Side-chain swaps in a nanobody against malonate decarboxylase holo-[acyl-carrier-protein] synthase

The starting design was a 116-residue nanobody (VHH) against malonate decarboxylase holo-[acyl-carrier-protein] synthase from Pseudomonadota. All structures and binding effects described here were computed, and none was measured.

Target sequence: MAPLRRHQLARLSTSGWAAVLGRPWDEQARECLAHWASHQLPLVVTRQPADSAASERLALGLPAPARWDKRRLALQVPHAAVLGLDEFPRLADVHDLLPPPAQGAISELLGRLDEGHATARVFGSYGWQAISGLDHVHAASDLDLSVTVEGVAHADAVARALASFESPRLRLDGELLFNDGSAVAWREWSEWRAGRSRAVLVKRLDGVCLQRDATWCERAEMTELGA

Starting nanobody: QLQLVESGGGLVQAGGSMRLSCAASGTDVIFWMGWHRQAPGKQRELVAKIFGGTTKYDDSVKGRFTISRDNTKNTVYLQMNSLKVEDTAVYYCAATANIFSRETYWGQGTQVTVSS

Structure prediction before any mutation:
Amino acid sequence: MAPLRRHQLARLSTSGWAAVLGRPWDEQARECLAHWASHQLPLVVTRQPADSAASERLALGLPAPARWDKRRLALQVPHAAVLGLDEFPRLADVHDLLPPPAQGAISELLGRLDEGHATARVFGSYGWQAISGLDHVHAASDLDLSVTVEGVAHADAVARALASFESPRLRLDGELLFNDGSAVAWREWSEWRAGRSRAVLVKRLDGVCLQRDATWCERAEMTELGA
Amino acid sequence: QLQLVESGGGLVQAGGSMRLSCAASGTDVIFWMGWHRQAPGKQRELVAKIFGGTTKYDDSVKGRFTISRDNTKNTVYLQMNSLKVEDTAVYYCAATANIFSRETYWGQGTQVTVSS
């Protein structure tokens, strides 16, 4: 069973949504949440506060589309309110939503990632637009990729593939996701591995930390939702 | 189940115009809707699709065909102008309910015949 990670998508039960909508919200937030509930749209698993395990609550987020001023709504739900966890859409499934001038370069990148046995998933505005059908993307939006990697050598190969992407209309951003649930921005990974940076920021479910050692270490233990 | 109801089609002379429509019923469609076509002896191929404000067209129809979607309902329209004999095919409406679905729903098809 896969462990709980940031950037998973959580689907709520009908009673879970009823409880969320029963809380005090301003009218704009209520309208957005009602839309999510009526269309059974997922929420994103965010950083979990230190006390979340003791309270058996899951911290979730909703980055709203332009229709609701791109607000970032934060909420917590009981673990029991979560029907299941899903992943953000695969890059291949989002391809046709990307700016046309970039689509050829993205096809080439997909080929290189496939050869390297790496799956890229799209979060951020392009991911949410594919999920909700609403306008999350604007002219300056980056393509945010999460790419799973199996250790240092694989991470290096994936980062090189990502660095090979060039398009005048689309900037590639995002992170490498390790098996322990640690995530590192791929540009920062490259700089740290090359010795051009002394440290790299590591994002985990329980927080962020700065990795200063020259040797990457994975954590042995993971937290699982409802395991 | 998602159901697709197509209308339009028929016989038209080369250089003419025709409009197809397709309504989805049974559930909201929040991902791609569009049209594919299958000429005799050929594989079914994408003609045009739309999702939100984003459209995609096969190169053979760019500038001649226009896809549009009614934002208040799950109905798409294909305006076909400057029709050519090679546009003759059965045109199928297609829809995918959301990004997580692996299932494409198809209409029954409508014949478009372009005569010289």

Residues are numbered sequentially along each chain, without an antibody numbering scheme.

All three binding loops met the target. In CDR1, Trp32 lay against target Asp96 and Leu97. In CDR2, Lys49 and Lys56 formed salt bridges with target Asp96, Thr54 touched Leu97, and Phe51 rested among Leu97, Gln129, Ala130 and Gly133. In CDR3, Ile99 contacted target Pro89, Asp93, Ala130 and Ile131, while Phe100 covered a nonpolar patch of Leu9, Pro42 and Ile131. This design served as the first lead, and each round was built on and compared with the current lead.

1. Lys56Thr + Phe100Ile gave a much poorer predicted binder, with no reliable placement on the target. Threonine could not supply lysine's charge to target Asp96, and isoleucine offered less surface to the nonpolar patch. Either loss may have mattered.

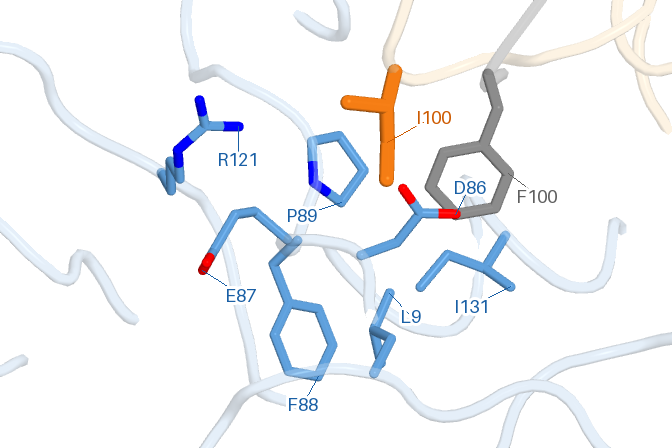
Phe100Ile near target Leu9, Pro89 and Ile131, with the old side chain gray, the new one orange and target residues blue. Only one of the repeated predictions is pictured each time, with dashes for its possible hydrogen bonds; the discussion ignores those that don't recur across predictions.

2. Trp32Tyr + Lys56His also made a much poorer predicted binder, whose position was uncertain. Both original residues had touched target Asp96. A smaller ring at 32 and a mostly neutral histidine at 56 plausibly weakened the packing and charge pairing there.

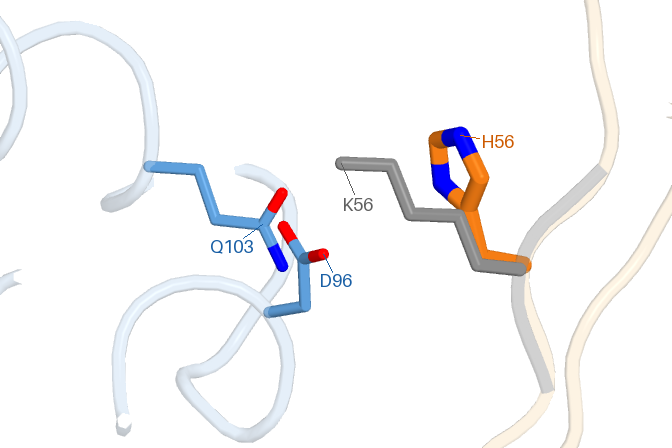
Lys56His, overlaid on the earlier pose, with target Asp96 and Gln103.

3. With Phe51Tyr + Ile99Gly, predicted binding was far poorer, and no dependable complex emerged. Tyrosine brought a hydroxyl to the site beside target Leu97, and glycine removed the side chain that had covered Pro89 and Ile131. Their effects could not be separated.

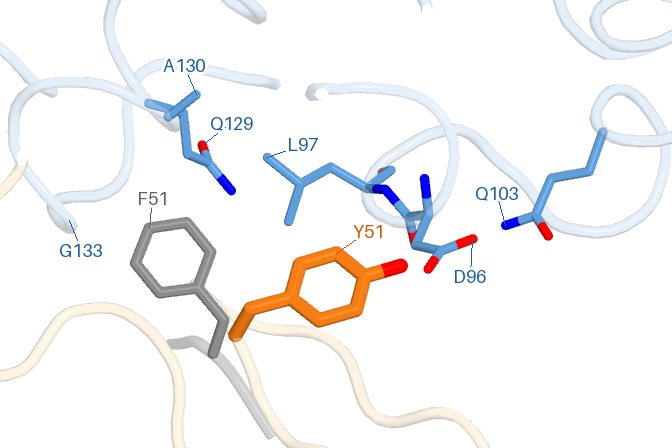
Phe51Tyr, overlaid on the earlier pose, with target Leu97, Gln129, Ala130 and Gly133.

4. Ile30Leu + Ile99Val produced a better predicted binder, which became the current lead. Ile30 had only grazed the target, whereas Leu30, branched farther from the backbone, settled against target His39. Val99 kept target Pro89, Ala130 and Ile131 but gave up Asp93. Elsewhere, binder Phe31 reached Ala130, Phe100 traded Pro42 for Pro89, and Trp32 lost Leu97. The gain could have come from either swap or from this repacking.

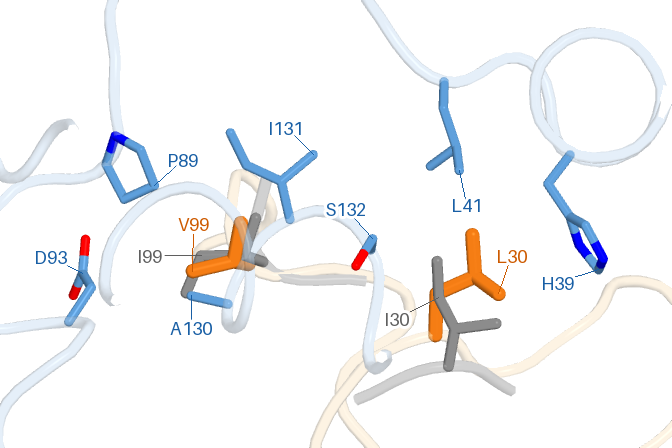
Ile30Leu + Ile99Val with target His39, Pro89, Asp93, Ala130 and Ile131.

5. Phe51Leu + Val99Trp was a better predicted binder, and both swaps were carried forward. Leu51 still touched target Leu97 and Gly133, and its backbone now hydrogen-bonded to Gln129. Binder Thr54 also bonded to Gln129, and the Gly53 backbone to target Asp135, suggesting that CDR2 had seated more closely. Trp99 added target Phe88 to valine's contacts. Binder Trp32 regained Leu97, although Phe100 lost Leu9, Pro89 and Ile131. Neither swap was tested alone.

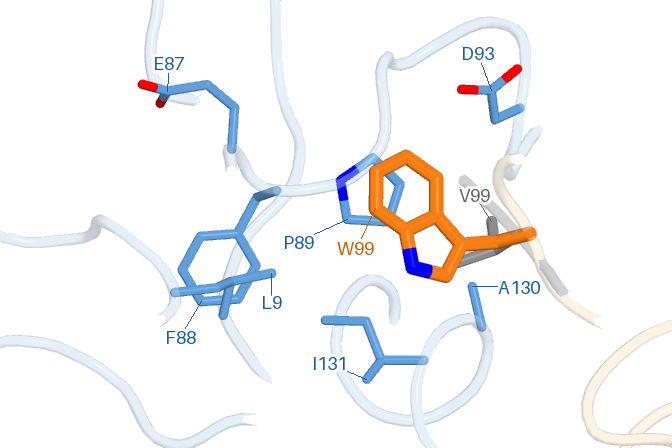
Val99Trp with target Phe88, Pro89, Ala130 and Ile131.

6. Gly52Ser yielded a poorer predicted binder. Glycine had made only glancing contact, and serine gained a hydrogen bond to target Asp135. However, the backbone bonds from binder Leu51 to Gln129 and Gly53 to Asp135 disappeared, as did Trp99's contact with Ala130. New packing by binder Leu30 and Phe100 did not compensate. The loop probably needed glycine's small size or conformational freedom.

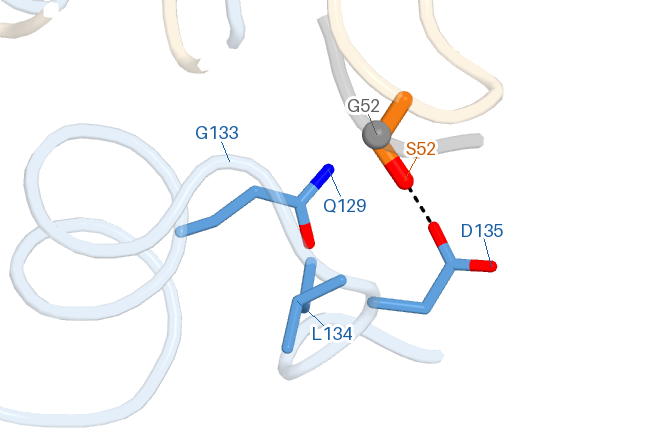
Gly52Ser with target Gln129, Gly133, Leu134 and Asp135.

7. Trp32Ala + Leu51Tyr was a far poorer predicted binder and could not be placed with confidence. Alanine removed the ring that had covered target Asp96 and Leu97, while tyrosine may have crowded the neighboring site at Gly133.

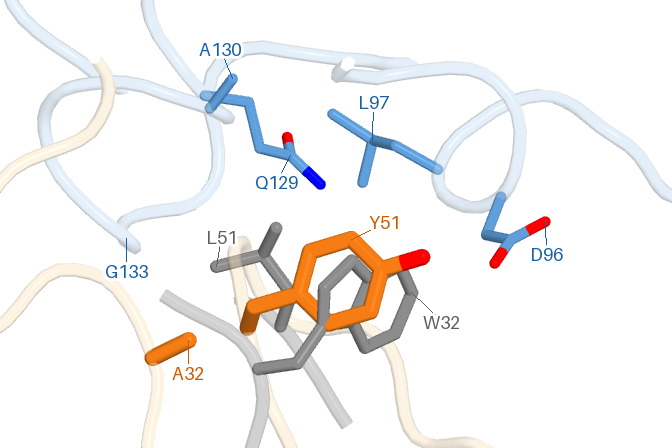
Trp32Ala + Leu51Tyr with target Asp96, Leu97, Gln129 and Gly133.

8. Leu51Met alone made predicted binding much poorer. Methionine retained target Leu97 but lost Gly133 and the backbone bond to Gln129. Binder Trp99 also left Ala130 and Ile131, though Leu30 and Phe100 gained contacts. Since methionine and leucine are both nonpolar and similar in size, shape appeared to matter here.

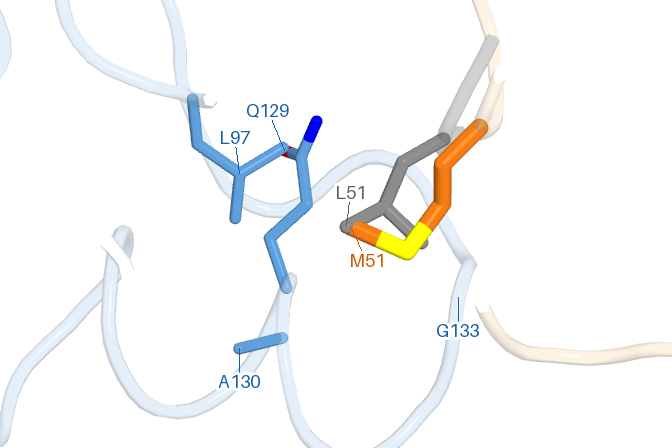
Leu51Met with target Leu97, Gln129, Ala130 and Gly133.

9. Leu51His gave a much poorer predicted binder. Histidine itself looked well engaged, touching target Leu97, Ala130 and Gly133 and hydrogen-bonding to the Gln129 backbone. Yet the bond from its own backbone to Gln129 was gone, along with those from binder Gly53 to Asp135 and Thr54 to Gln129. Disturbing this network and partly burying a polar ring likely cost more than the new contacts returned.

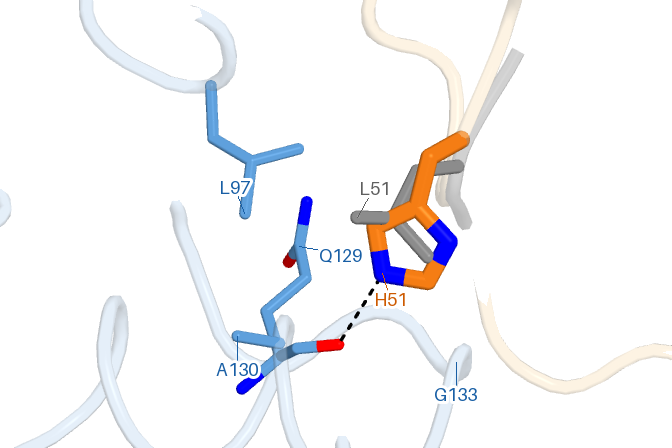
Leu51His with target Leu97, Gln129, Ala130 and Gly133.

10. Trp99Tyr made a better predicted binder and became the current lead. Tryptophan had lain against the nonpolar target residues Phe88, Pro89, Ala130 and Ile131. Tyrosine kept only Pro89 of these, but it rested against Asp93 and hydrogen-bonded to both Asp93 and the Arg90 backbone. A ring tipped with a hydroxyl seemed to suit this border between nonpolar and polar surface. Binder Leu30 also regained His39, and Phe100 regained Leu9 and Pro42, which may have contributed.

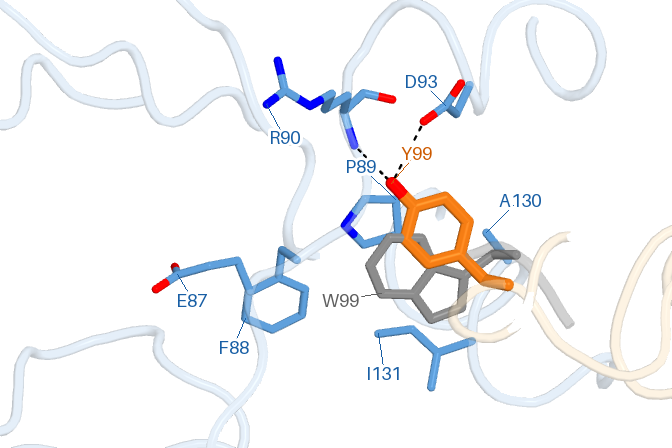
Trp99Tyr with target Phe88, Pro89, Arg90 and Asp93.

11. After Arg102Tyr, the design was a far poorer predicted binder with no trustworthy pose. Arg102 in CDR3 had formed a salt bridge with target Asp93, which neutral tyrosine could not replace. As the only swap in the round, it pointed to that charge pair as an important anchor.

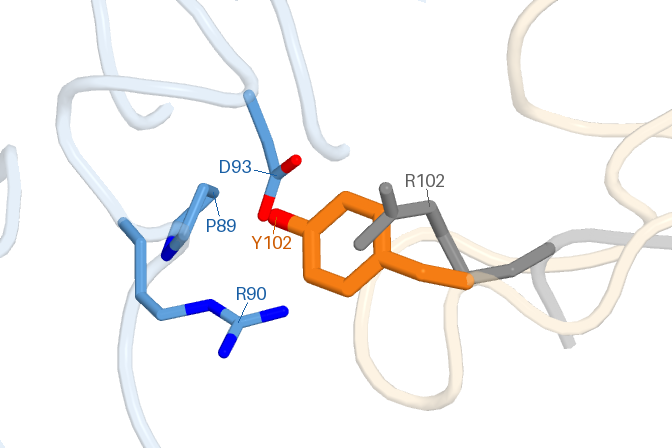
Arg102Tyr with target Pro89, Arg90 and Asp93.

12. Leu30Val + Leu51Val resulted in a much poorer predicted binder. Val51 preserved leucine's contacts, but Val30 lost both the packing against target His39 and a backbone-to-backbone hydrogen bond with Gly133. Binder Asp28 also lost its hydrogen bond and packing with His39, which Val29 now touched instead. The visible damage lay in CDR1, although a cost at 51 could not be excluded.

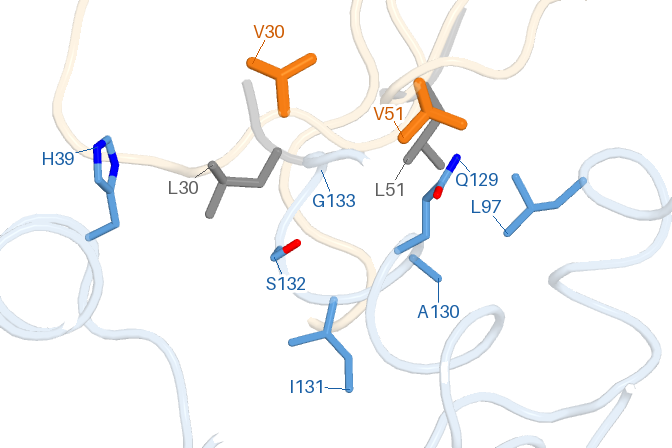
Leu30Val + Leu51Val with target His39, Leu97, Gln129 and Gly133.

13. Leu30Ile + Thr54Tyr was much poorer as a predicted binder, and its binding mode was unresolved. Isoleucine, like valine, branches close to the backbone and may have fitted less well against target His39. Tyrosine was probably too long to reproduce threonine's hydrogen bond to target Gln129.

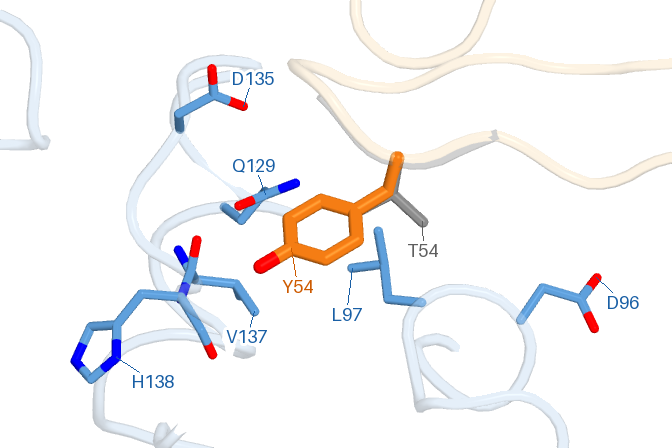
Thr54Tyr, overlaid on the earlier pose, with target Leu97, Gln129 and Asp135.

14. Trp32Tyr + Tyr99Ile gave a far poorer predicted binder that lacked a reliable pose. Isoleucine had been tolerated at 99 in the starting design, but its side chain could not hydrogen-bond to target Arg90 or Asp93. The smaller ring at 32 may also have covered target Asp96 and Leu97 less well.

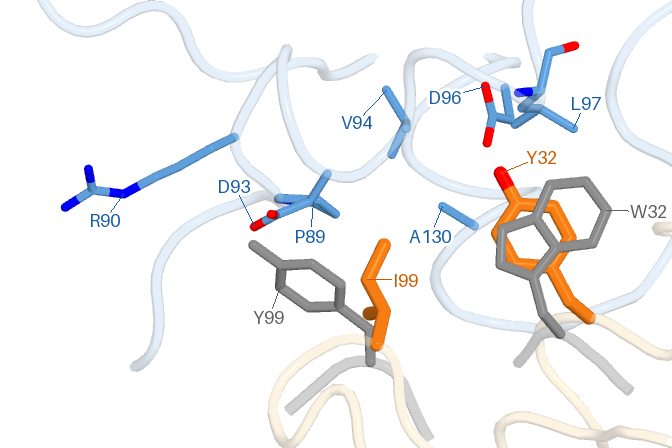
Trp32Tyr + Tyr99Ile with target Pro89, Arg90, Asp93, Asp96 and Leu97.

15. Trp32Glu + Tyr99Ile likewise left a much poorer predicted binder with no clear placement. Besides removing the hydroxyl at 99, it put a negative charge where tryptophan had touched target Asp96, so repulsion was a plausible added cost.

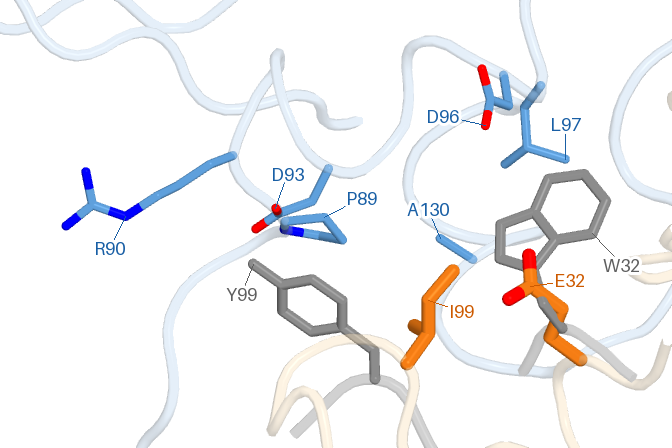
Trp32Glu + Tyr99Ile, overlaid on the earlier pose, with target Pro89, Asp93, Asp96 and Leu97.

16. With Phe31Leu + Phe100Asn, the nanobody was a much poorer predicted binder and sat differently on the target. Phe100 had contacted target Leu9, Pro42, Asp86 and Ile131, whereas the small, polar asparagine found no lasting partner. Binder residue 31 moved from Ala130 to Pro89 and Asp93. One or both rings may have helped to orient the nanobody.

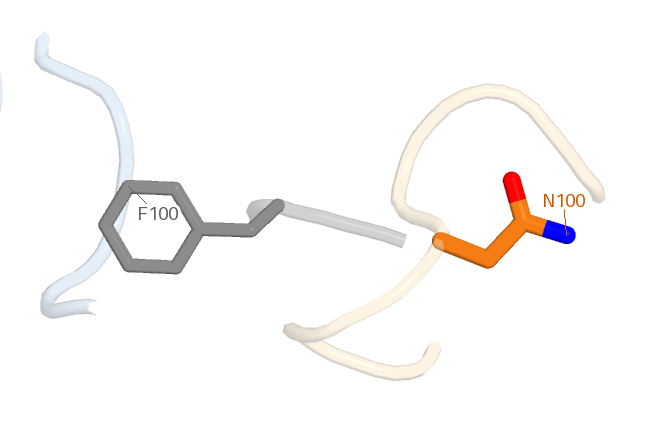
Phe100Asn, with the earlier binder overlaid on the new pose and no target residue near enough to draw.

17. Asp28Leu + Thr54Ser produced a far poorer predicted binder, for which no convincing complex was found. Leucine's side chain could not replace aspartate's hydrogen bond to target His39. Serine kept a hydroxyl but lacked the methyl group that had probably helped threonine meet target Leu97. The cost could not be assigned to either swap.

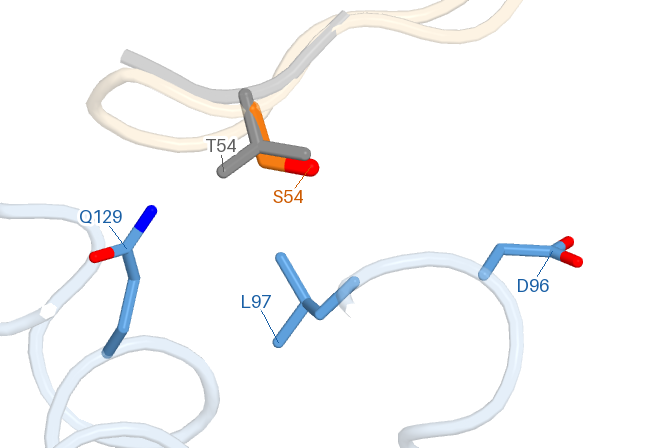
Thr54Ser, overlaid on the earlier pose, with target Asp96, Leu97 and Gln129.

The best design overall was the lead from round 10, which differed from the start by Ile30Leu + Phe51Leu + Ile99Tyr. It was a much better predicted binder than the starting nanobody, and its interface was modelled with confidence.

Final nanobody: QLQLVESGGGLVQAGGSMRLSCAASGTDVLFWMGWHRQAPGKQRELVAKILGGTTKYDDSVKGRFTISRDNTKNTVYLQMNSLKVEDTAVYYCAATANYFSRETYWGQGTQVTVSS

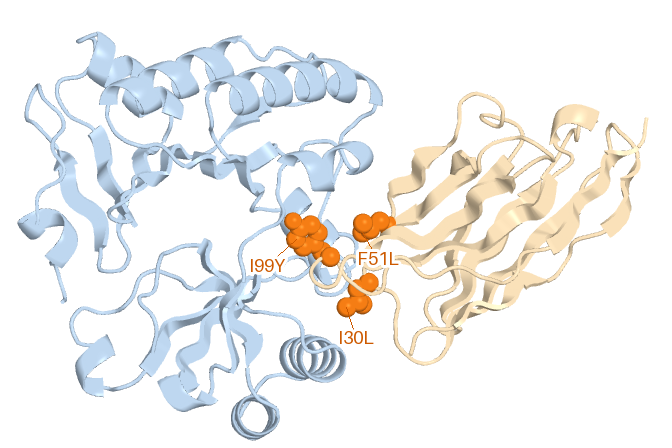
The whole final complex, with the target pale blue, the binder pale orange and side chains that differ from the start as orange spheres.

The predictions favored a binder that met the target's helical Asp93 and Asp96 with positive charges and aromatic rings. Binder Arg102 and Tyr99 served Asp93, while Lys49, Lys56 and Trp32 served Asp96. They also favored leucine at 51 against target Leu97 and Gly133, followed by Gly52, Gly53 and Thr54, which hydrogen-bonded to Gly133, Asp135 and Gln129. Binder Asp28 and Leu30 held target His39, Phe31 covered Ala130, and Phe100 supplied a nonpolar ring for Leu9, Pro42 and Ile131.

Single swaps gave the clearest evidence, and those predictions argued against methionine or histidine at 51, serine at 52 and loss of the charge at 102, while preferring tyrosine to tryptophan at 99. Paired swaps suggested, less firmly, avoiding smaller or acidic residues at 32, valine or isoleucine at 30, and removal of the charge at 56 or the ring at 100. In CDR2 especially, the predictions favored preserving the existing hydrogen-bond network over adding a new side-chain bond.